Q: The target is 3-dehydroquinate dehydratase, with this sequence: MKRFLSISGPNLNLLGQRKTSIYKEASLDEIHSKLMKKATELGVEVDCVQFNSEGDIIDCMQTVPGKYEGVILNAGALAHYSYALRSAIGTMLVPCVEVFISNVYAREDFRHKSVLADVCVGVISGFGANSYVLALEALVNLVKP

The starting minibinder is: QYEFSAAQVRELVRRAFEVLEPFGIGTILFRSVNVRDPEIERAVRELADKFGAELRILDDKTIQFINDGSN

Modelled complex:
């Protein structure tokens, strides 16, 4: 059975707990539940992890080859400056889709907002929790024979 | 290595616009698609027209669909 990995980066464990927002946002647990439900519908497995440490994310990515067929990555703020994470993605040889929950940068060149985008097979931004779900679907379809 | 087909692009874009909230702002960028393929070119233009999305062709492998609420 094909397996996929969802990695959420720094501070994303706090989704749905930030009470200063006027919008209800999905918690990370809700995102993981939606991913597991979609994985069942697609006949695949998904593991969901979150790390605040850049180094833990990189170590986790080094376990991907031979275990996972694709990676969903919400790198949080690391997306804007982590060339170490960019290198990890680029050498993994497993397709990675970058996701963002909100799309505050819709009118700007995406390359200026993420140093990870050009080593990923795609970017999905601004669909809330569904950004992750759409990424899983894209990866499953991309790795099928 | 991994490359999105016209059918995969059509289906993902359709599904994205099915889940887009009213007045929502969303973008989908494909970085592994052969823009020079006539079938791909037709598909992306048809999708942009159908959903009223802004289409950006960023290079020969990269396309972006944008719904930013101002269209």
């Amino acid at each position: 059975m094909k397996r996929f990995l969802s990695i959420s980066g720094p501070n994303l464990n706090l989704l749905g707990q930030r009470k200063t927002s006027i919008y209800k946002e999905a918690s990370l647990d809700e995102i993981h539940s939606k991913l597991m439900k979609k994985a069942t519908e697609l006949g695949v497995e998904v593991d969901c992890v979150q790390f605040n440490s850049e180094g833990d994310i990189i170590d986790c990515m080094q376990t991907v080859p031979g275990k996972y067929e694709g990676v969903i990555l919400n790198a949080g703020a690391l997306a804007h400056y982590s060339y170490a994470l960019r290198s990890a993605i680029g050498t993994m040889l497993v397709p990675c889709v970058e996701v963002f929950i909100s799309n505050v940068y819709a009118r700007e060149d995406f390359r200026h907002k993420s140093v990870l985008a050009d080593v990923c097979v795609g970017v999905i931004s601004g669909f809330g929790a569904n950004s992750y779900v759409l990424a899983l679907e894209a990866l499953v379809n991309l790795v099928k024979p | 290595q991994y490359e999105f087909s016209a059918a995969q692009v059509r289906e993902l874009v359709r599904r994205a616009f099915e889940v887009l909230e009213p007045f929502g702002i969303g973008t989908i960028l494909f970085r592994s698609v052969n823009v020079r393929d006539p079938e791909i070119e037709r598909a992306v233009r048809e999708l942009a027209d159908k959903f009223g999305a802004e289409l950006r062709i960023l290079d020969d492998k990269t396309i972006q669909f944008i719904n930013d609420g101002s269209n």

A: All structures and binding effects discussed here are computed, not measured.

Q: The first round makes two swaps in the binder, Y2W and A16I. What happens?

A: Predicted affinity is much lower. The binder's loop residue Tyr2 rests on the target's Pro95, Leu142 and Val143; tryptophan reaches Leu93 and Val94 but gives up Val143. In the first helix, Ile16 keeps alanine's target partners, Phe127 and Leu134, while the binder's Leu12 shifts from Leu134 to Glu137. Extra bulk may unsettle the fit, but either swap could be responsible.

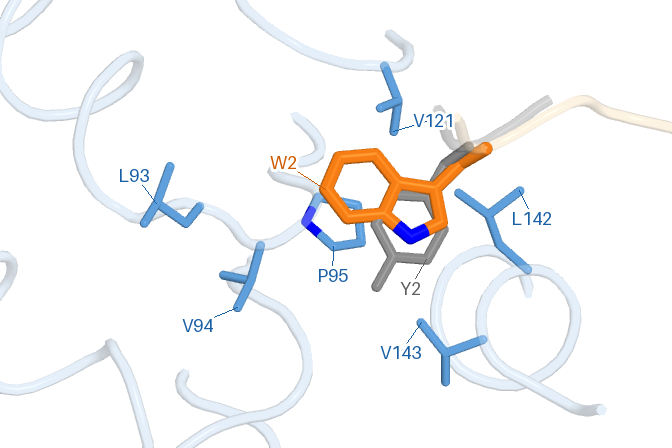
Y2W beside the target's Pro95, Leu142 and Val143, with the old side chain gray, the new one orange and target residues blue. Each close-up shows one of several predicted models, with close polar atoms joined by dashes; the text follows the consensus of the predictions, so the two can differ.

Q: What about F4Q, in the same binder loop as Tyr2?

A: It is predicted to impair binding severely. Phe4 lies against the target's Val121 and Leu142, and with glutamine no reliable bound arrangement emerges. A polar amide is probably a poor substitute for an aromatic ring on this greasy patch.

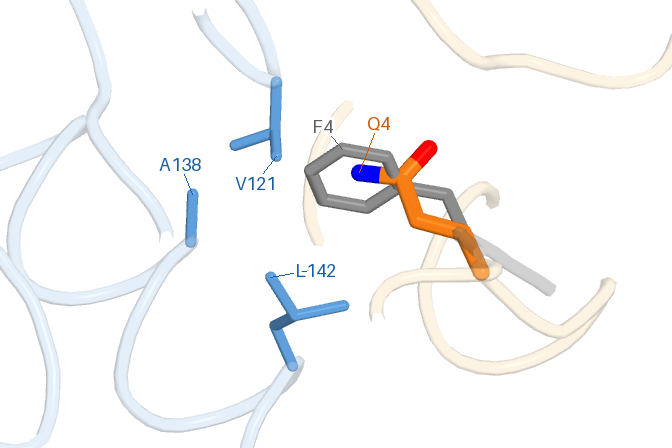
F4Q with the target's Val121, Ala138 and Leu142.

Q: How does the binder fare with L12Q and I28F?

A: Predicted affinity is far lower, and the binder's placement becomes uncertain. Its helical Leu12 normally meets the target's Leu134 and Ala138, and Ile28, in its first strand, meets Ile124 and Phe127. Glutamine may be too polar for the former site, or phenylalanine too bulky for the latter.

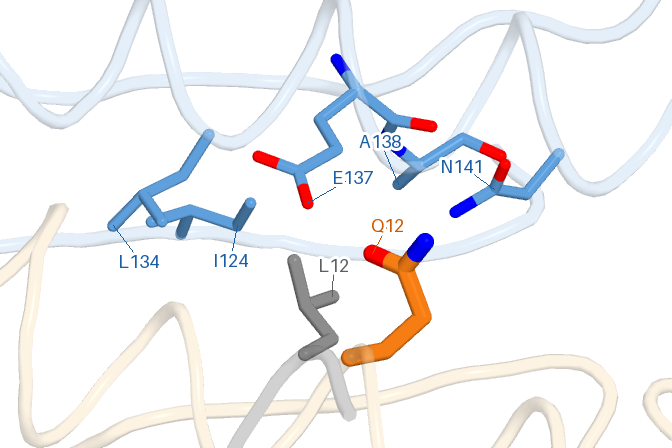
L12Q, overlaid on the earlier design's pose, near the target's Leu134 and Ala138.

Q: And Y2D by itself?

A: This swap is predicted to be very harmful, leaving no dependable model of the complex. Aspartate is short and charged, so it probably cannot cover the target's nonpolar Pro95, Leu142 and Val143 as the tyrosine ring does.

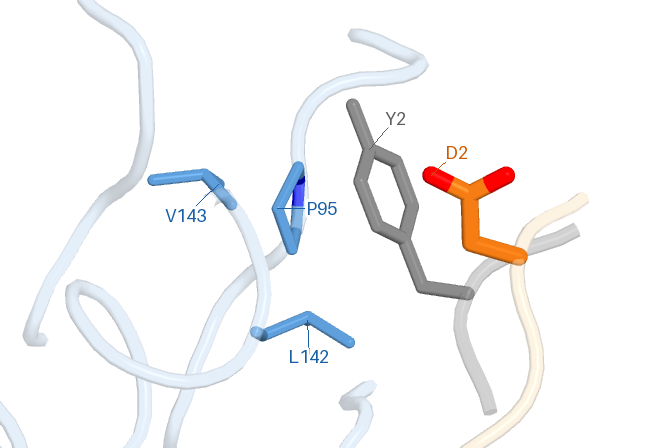
Y2D with the target's Pro95, Leu142 and Val143.

Q: What comes of pairing A16E with I28V?

A: The pair is predicted to diminish binding sharply, and the new contacts cannot be read with confidence. Glutamate brings a charge to where the binder's Ala16 meets the target's Phe127 and Leu134, while valine shortens the side chain lying on Ile124 and Phe127. Either could weaken this hydrophobic cluster.

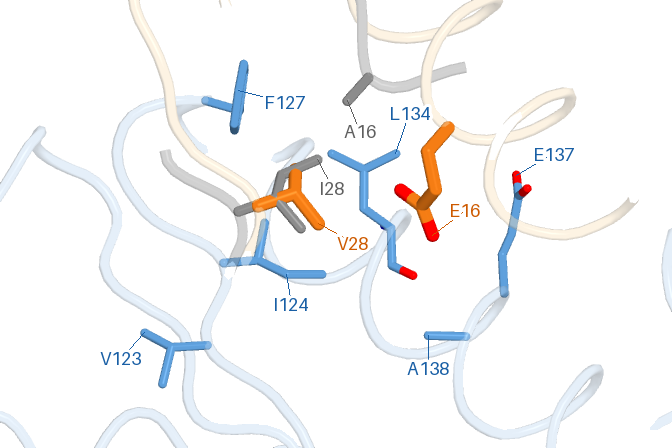
A16E and I28V around the target's Ile124, Phe127 and Leu134.

Q: What does R15H do in the binder's first helix?

A: It is predicted to be harmless, with affinity about unchanged. Arg15 forms a salt bridge with the target's Glu137; histidine offers a hydrogen bond instead and also touches Leu134. Elsewhere, the binder's Phe4, Leu12 and Phe17 gain contacts while Val19 and Leu20 lose some. These trades may cancel out, and the starting design remains the current lead.

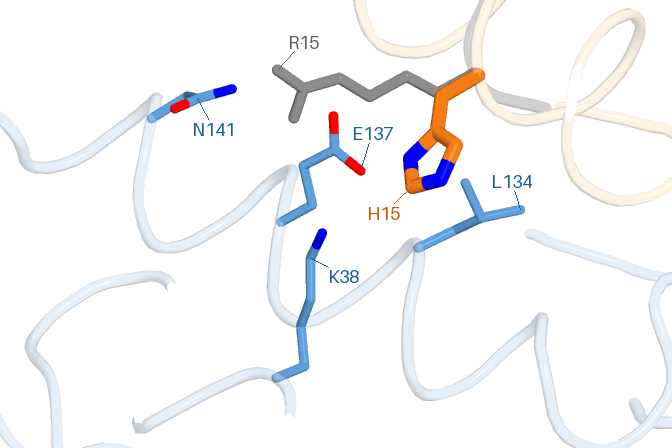
R15H near the target's Lys38, Leu134 and Glu137.

Q: Suppose the binder takes F4K and Q8R together?

A: Predicted affinity is much lower, with no convincing way of docking. Lysine puts a charge where Phe4 covers the target's Val121 and Leu142. Arginine replaces the helical Gln8, which touches the target's Asn141 and hydrogen-bonds to its backbone. Since F4Q alone is so costly, losing the ring may be explanation enough.

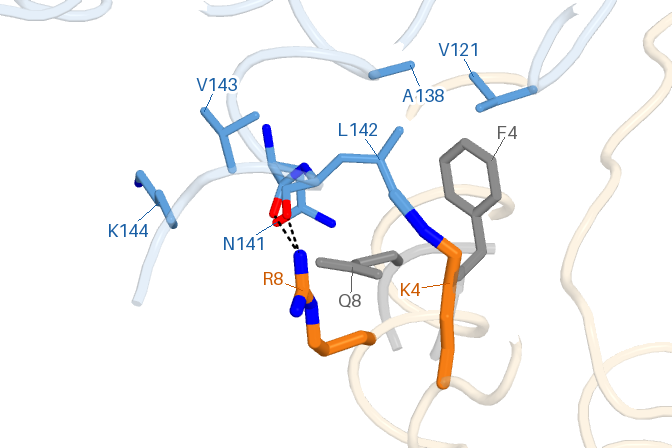
F4K and Q8R near the target's Val121, Asn141 and Leu142.

Q: What about S32F with L58W?

A: These are predicted to impair binding heavily. The binder's Ser32, in a loop, only grazes the target's Val121, and Leu58, in the second strand, only grazes Arg111. Large rings might crowd the interface or disturb the fold, but with no trustworthy complex, the contacts leave the result unexplained.

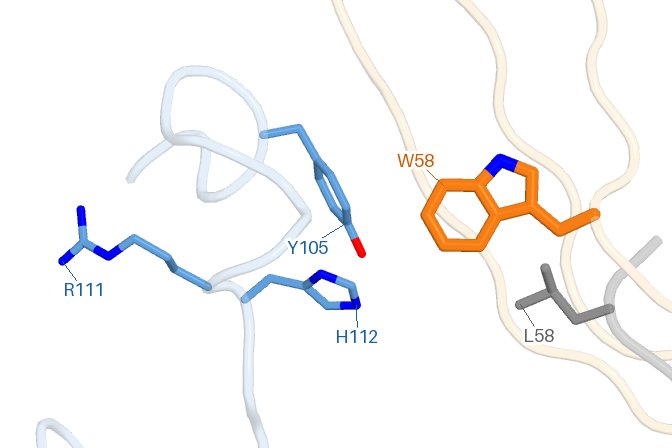
L58W with the target's Tyr105, Arg111 and His112.

Q: How do F4E and R56V turn out?

A: The combination is predicted to be very harmful, and its position on the target is unresolved. The binder's Arg56, in the second strand, merely brushes the target's Ala106, Arg107 and Glu108. A charge facing the target's Val121 and Leu142 in place of Phe4 is the likelier cause, though the swaps are not separated.

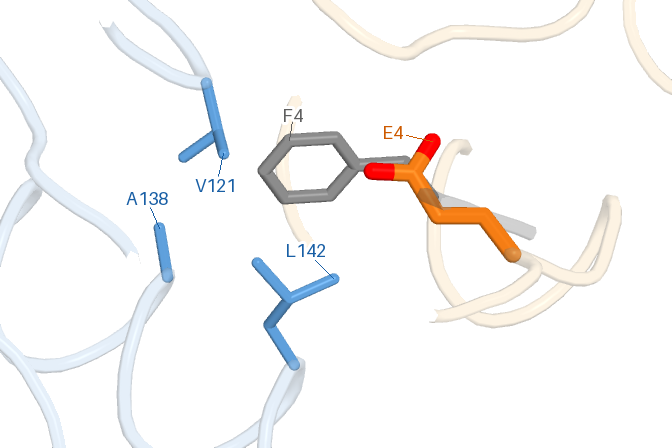
F4E, overlaid on the earlier design's pose, beside the target's Val121 and Leu142.

Q: And F4L combined with G26R?

A: Predicted affinity is far lower, without a reliable bound structure. Leucine is hydrophobic but may not cover the target's Val121 and Leu142 as Phe4 does. Meanwhile, the binder's Gly26, in the first strand, skims the target's Asn103, Ser125, Gly126 and Phe127, where arginine may not fit.

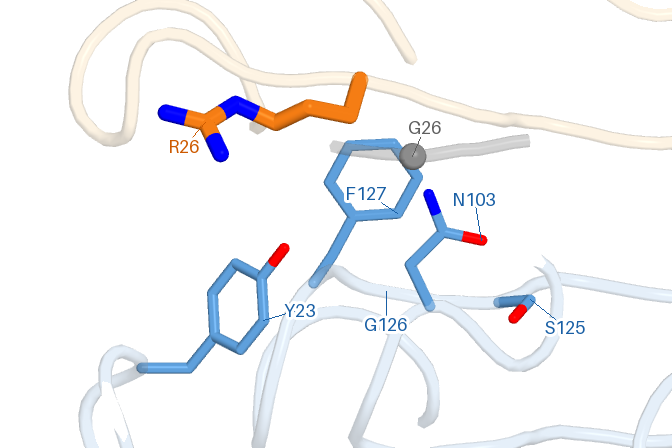
G26R among the target's Asn103, Ser125, Gly126 and Phe127.

Q: What follows from F4M and L12G?

A: They are predicted to diminish binding greatly, and the binder finds no clear placement. Methionine replaces the rigid ring on the target's Val121 and Leu142 with a flexible chain. Glycine removes the side chain that meets Leu134 and Ala138, and tends to destabilize helices. Either loss could matter.

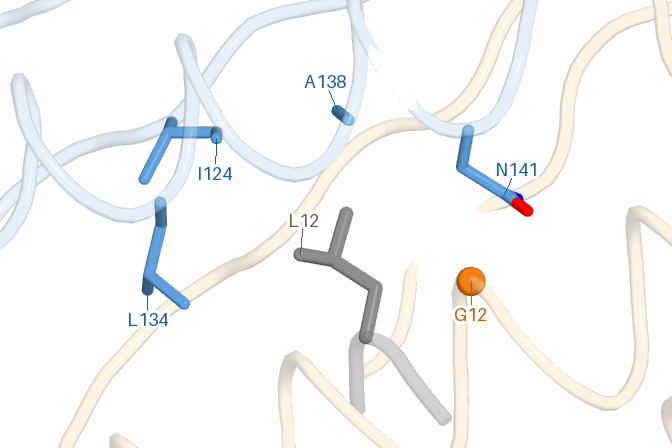
L12G with the target's Ile124, Leu134 and Ala138.

Q: What does I25V do in the binder's first strand?

A: It is predicted to improve binding. Valine keeps isoleucine's contact with the target's Asn103 and adds a hydrogen bond to it through the binder's backbone. The binder's Glu54 also gains a salt bridge with the target's Arg107, while Arg15 reaches Leu134 and Phe17 reaches Phe127. The smaller side chain may let the strand settle closer. This design becomes the current lead.

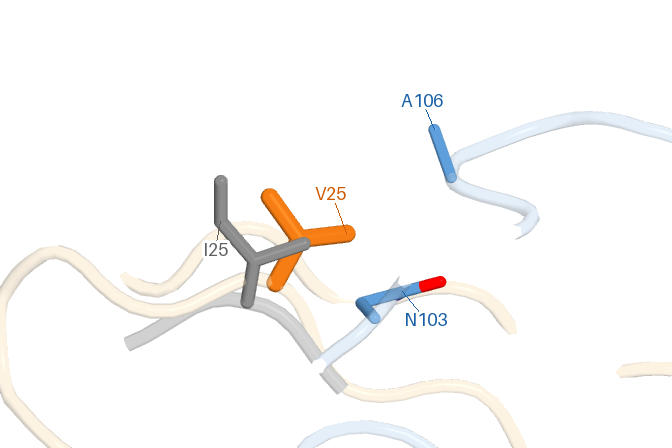
I25V beside the target's Asn103 and Ala106.

Q: What happens when Q8E and L55S are added to that?

A: Predicted affinity is higher, so both swaps join the current lead. The binder's Glu8 still touches the target's Asn141 but loses glutamine's hydrogen bond to its backbone. Position 55, in the second strand, has no lasting target contact with either residue.

The binder's Phe4, Leu12 and Ile28 pick up the target's Ala138, Glu137 and Ile124, respectively. However, Val25's backbone hydrogen bond disappears, as do Arg15's contact with the target's Leu134 and a salt bridge from the binder's Asp59 to Arg111. Better hydrophobic packing may outweigh these losses, but neither swap can be credited alone.

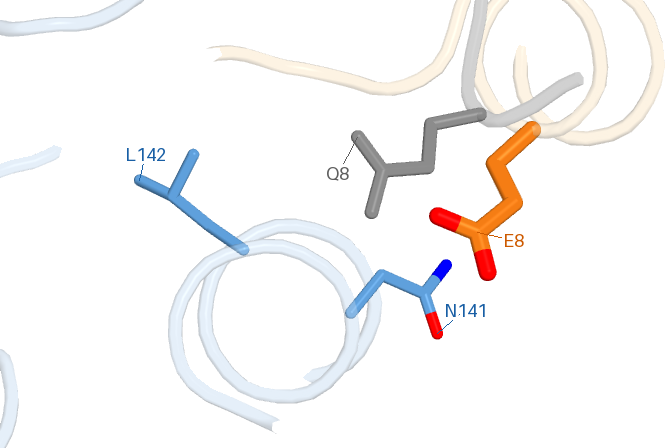
Q8E with the target's Asn141 and Leu142.

Q: How about R31H with L58N?

A: Together they are predicted to impair binding severely. The binder's Arg31, in the loop after the first strand, hydrogen-bonds to the backbone of the target's Asp118 and Cys120. Histidine loses those bonds, though it still touches Asp118 and Val121 and keeps the backbone pairing with Val121. The binder's Phe17 also leaves the target's Phe127. Position 58 makes no steady contact before or after, so histidine's shorter reach is the more visible suspect, although asparagine could affect the fold.

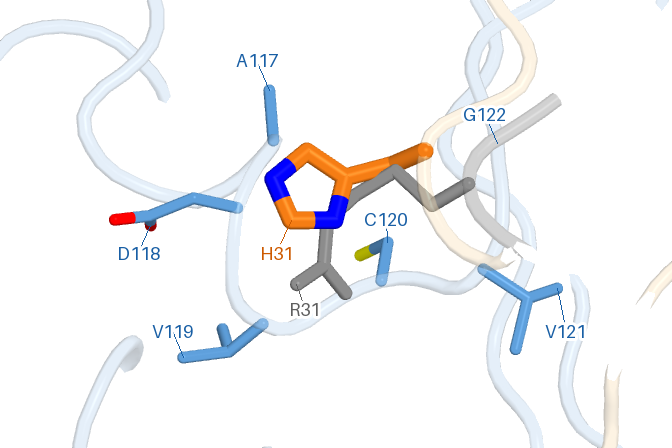
R31H near the target's Asp118, Cys120 and Val121.

Q: What is the effect of Y2K and A16F?

A: Predicted affinity is much lower, and no credible complex forms. Lysine replaces the binder's ring on the target's Pro95, Leu142 and Val143 with a charged chain, while phenylalanine may overfill alanine's space against Phe127 and Leu134. Every swap at position 16 has come with another, so a need for a small residue there is only an inference.

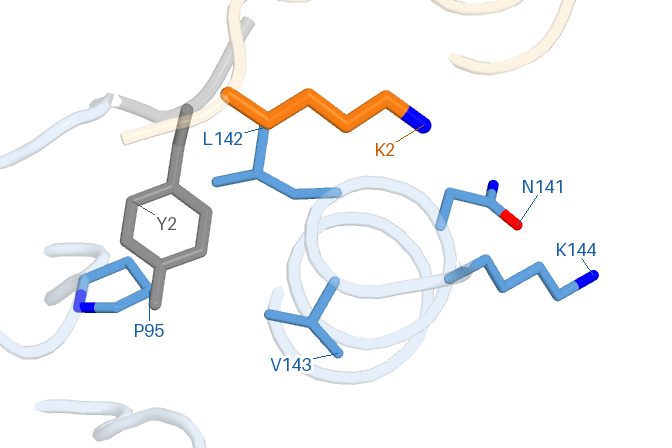
Y2K with the target's Pro95, Leu142 and Val143.

Q: And E11Q together with F23G?

A: The pair is predicted to boost binding and is carried into the current lead. In the binder's first helix, Glu11 has no steady target contact, and glutamine just brushes the target's Asn141. Position 23, in the first strand, has no steady contact either way.

Elsewhere, the binder's Arg15, Val19 and Arg31 gain packing on the target's Glu137, Leu134 and Cys120, respectively, while Leu12 leaves Glu137, Ala16 leaves Leu134 and Phe17 leaves Phe127. The helix may be resettling, but these contacts do not clearly explain the gain.

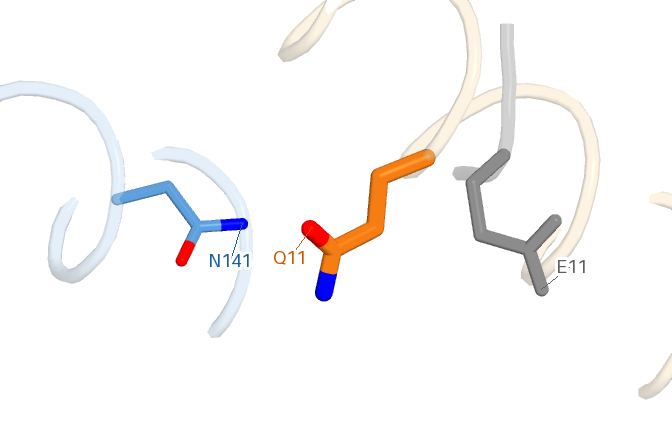
E11Q beside the target's Asn141.

Q: What do G26A and F65N do?

A: They are predicted to be harmful. Alanine presses on the target's Gly126 and Phe127, which glycine only skims. The binder's Phe65, in the third strand, lies against the target's Phe127, whereas asparagine hardly reaches it. The binder's Ile28 also loses the target's Ile124. Crowding at position 26, the lost aromatic contact, or both could account for this.

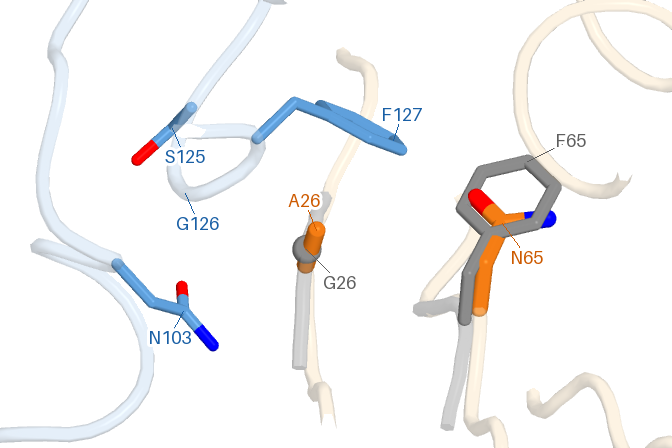
G26A and F65N around the target's Gly126 and Phe127.

Q: What about G26L alone?

A: Predicted affinity is lower. Leucine makes firmer contacts than glycine, with the target's Gly126 and Leu134. The binder's Thr27 and Leu29 also gain the target's Phe110 and Arg111, and Asp59's salt bridge returns. But the binder's Ala16 and Leu20 come off the target's Phe127, and Glu8 comes off Asn141. A side chain here seems to displace the helix, so a new contact can cost more than it brings.

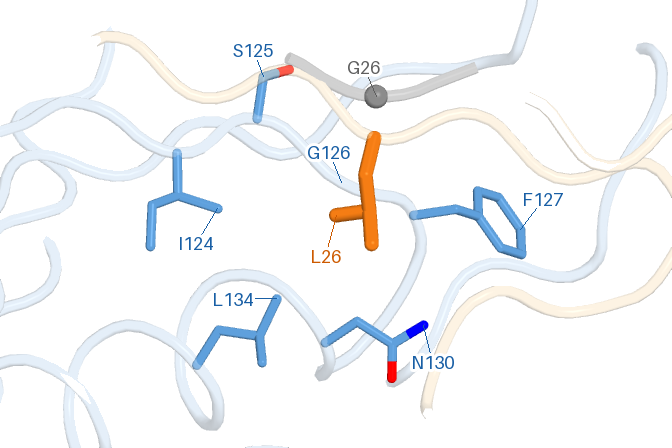
G26L among the target's Gly126, Phe127 and Leu134.

Q: How do Q11L and V25Q fare?

A: Predicted affinity is essentially unchanged, so the current lead stays. The binder's Leu11 brushes the target's Asn141 just as glutamine does. Gln25 trades valine's packing on the target's Asn103 for hydrogen bonds through both its side chain and its backbone. These may be worth about the same, as exposed polar groups already bond well to water.

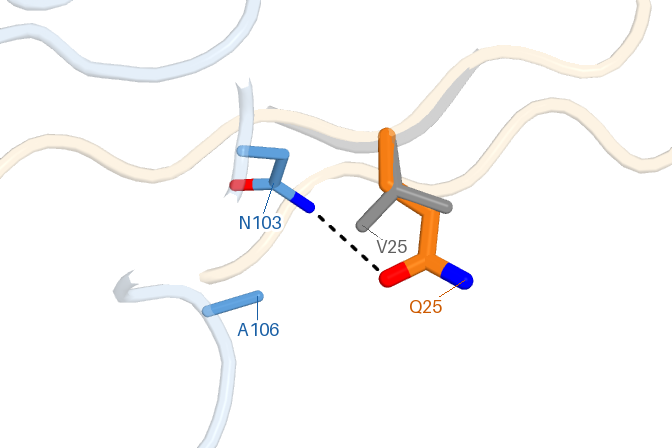
V25Q with the target's Asn103 and Ala106.

Q: Which design comes out best overall?

A: The one carrying Q8E, E11Q, F23G, I25V and L55S. Its predicted affinity is much higher than the starting design's, and its interface is modelled with confidence. Its sequence is: QYEFSAAEVRQLVRRAFEVLEPGGVGTILFRSVNVRDPEIERAVRELADKFGAESRILDDKTIQFINDGSN

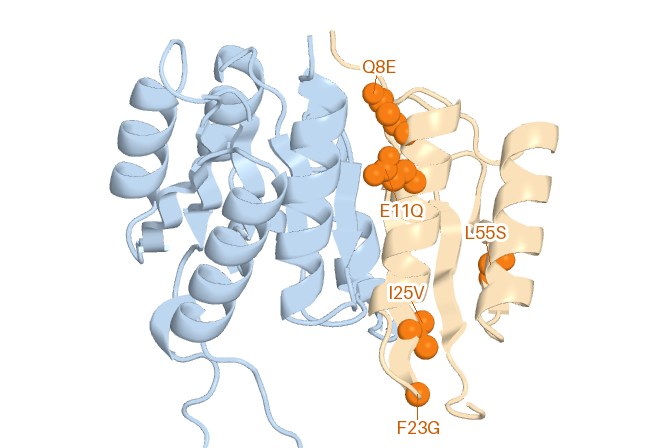
The final complex, with the target pale blue, the binder pale orange and side chains that differ from the start as orange spheres.

Q: What does this target want from a binder?

A: The predictions favor hydrophobic cover beside a paired strand. The binder's Tyr2 lies on the target's Pro95, Leu142 and Val143, and Phe4 on Val121, Ala138 and Leu142. Both positions appear to need these aromatic rings, and single polar swaps at either are predicted to be very harmful.

The binder's Thr27, Leu29 and Arg31 pair through their backbones with the target's Ser125, Val123 and Val121. Along that strand, the predictions favor valine over isoleucine at 25, glycine at 26 and, less certainly, isoleucine at 28 and arginine's long side chain at 31.

The binder's nonpolar Leu12, Ala16, Val19, Leu20 and Phe65 join Ile28 in covering the target's surface around Phe127 and Leu134, though none is tested alone. The edges look more tolerant: the binder's Arg15 pairs with the target's Glu137, but histidine serves about as well, and positions 8, 11 and 25 accept some variation.

The predictions argue against polar or charged residues on the hydrophobic patches, and against added bulk at binder positions 16 and 26, where the partners seem to sit close already.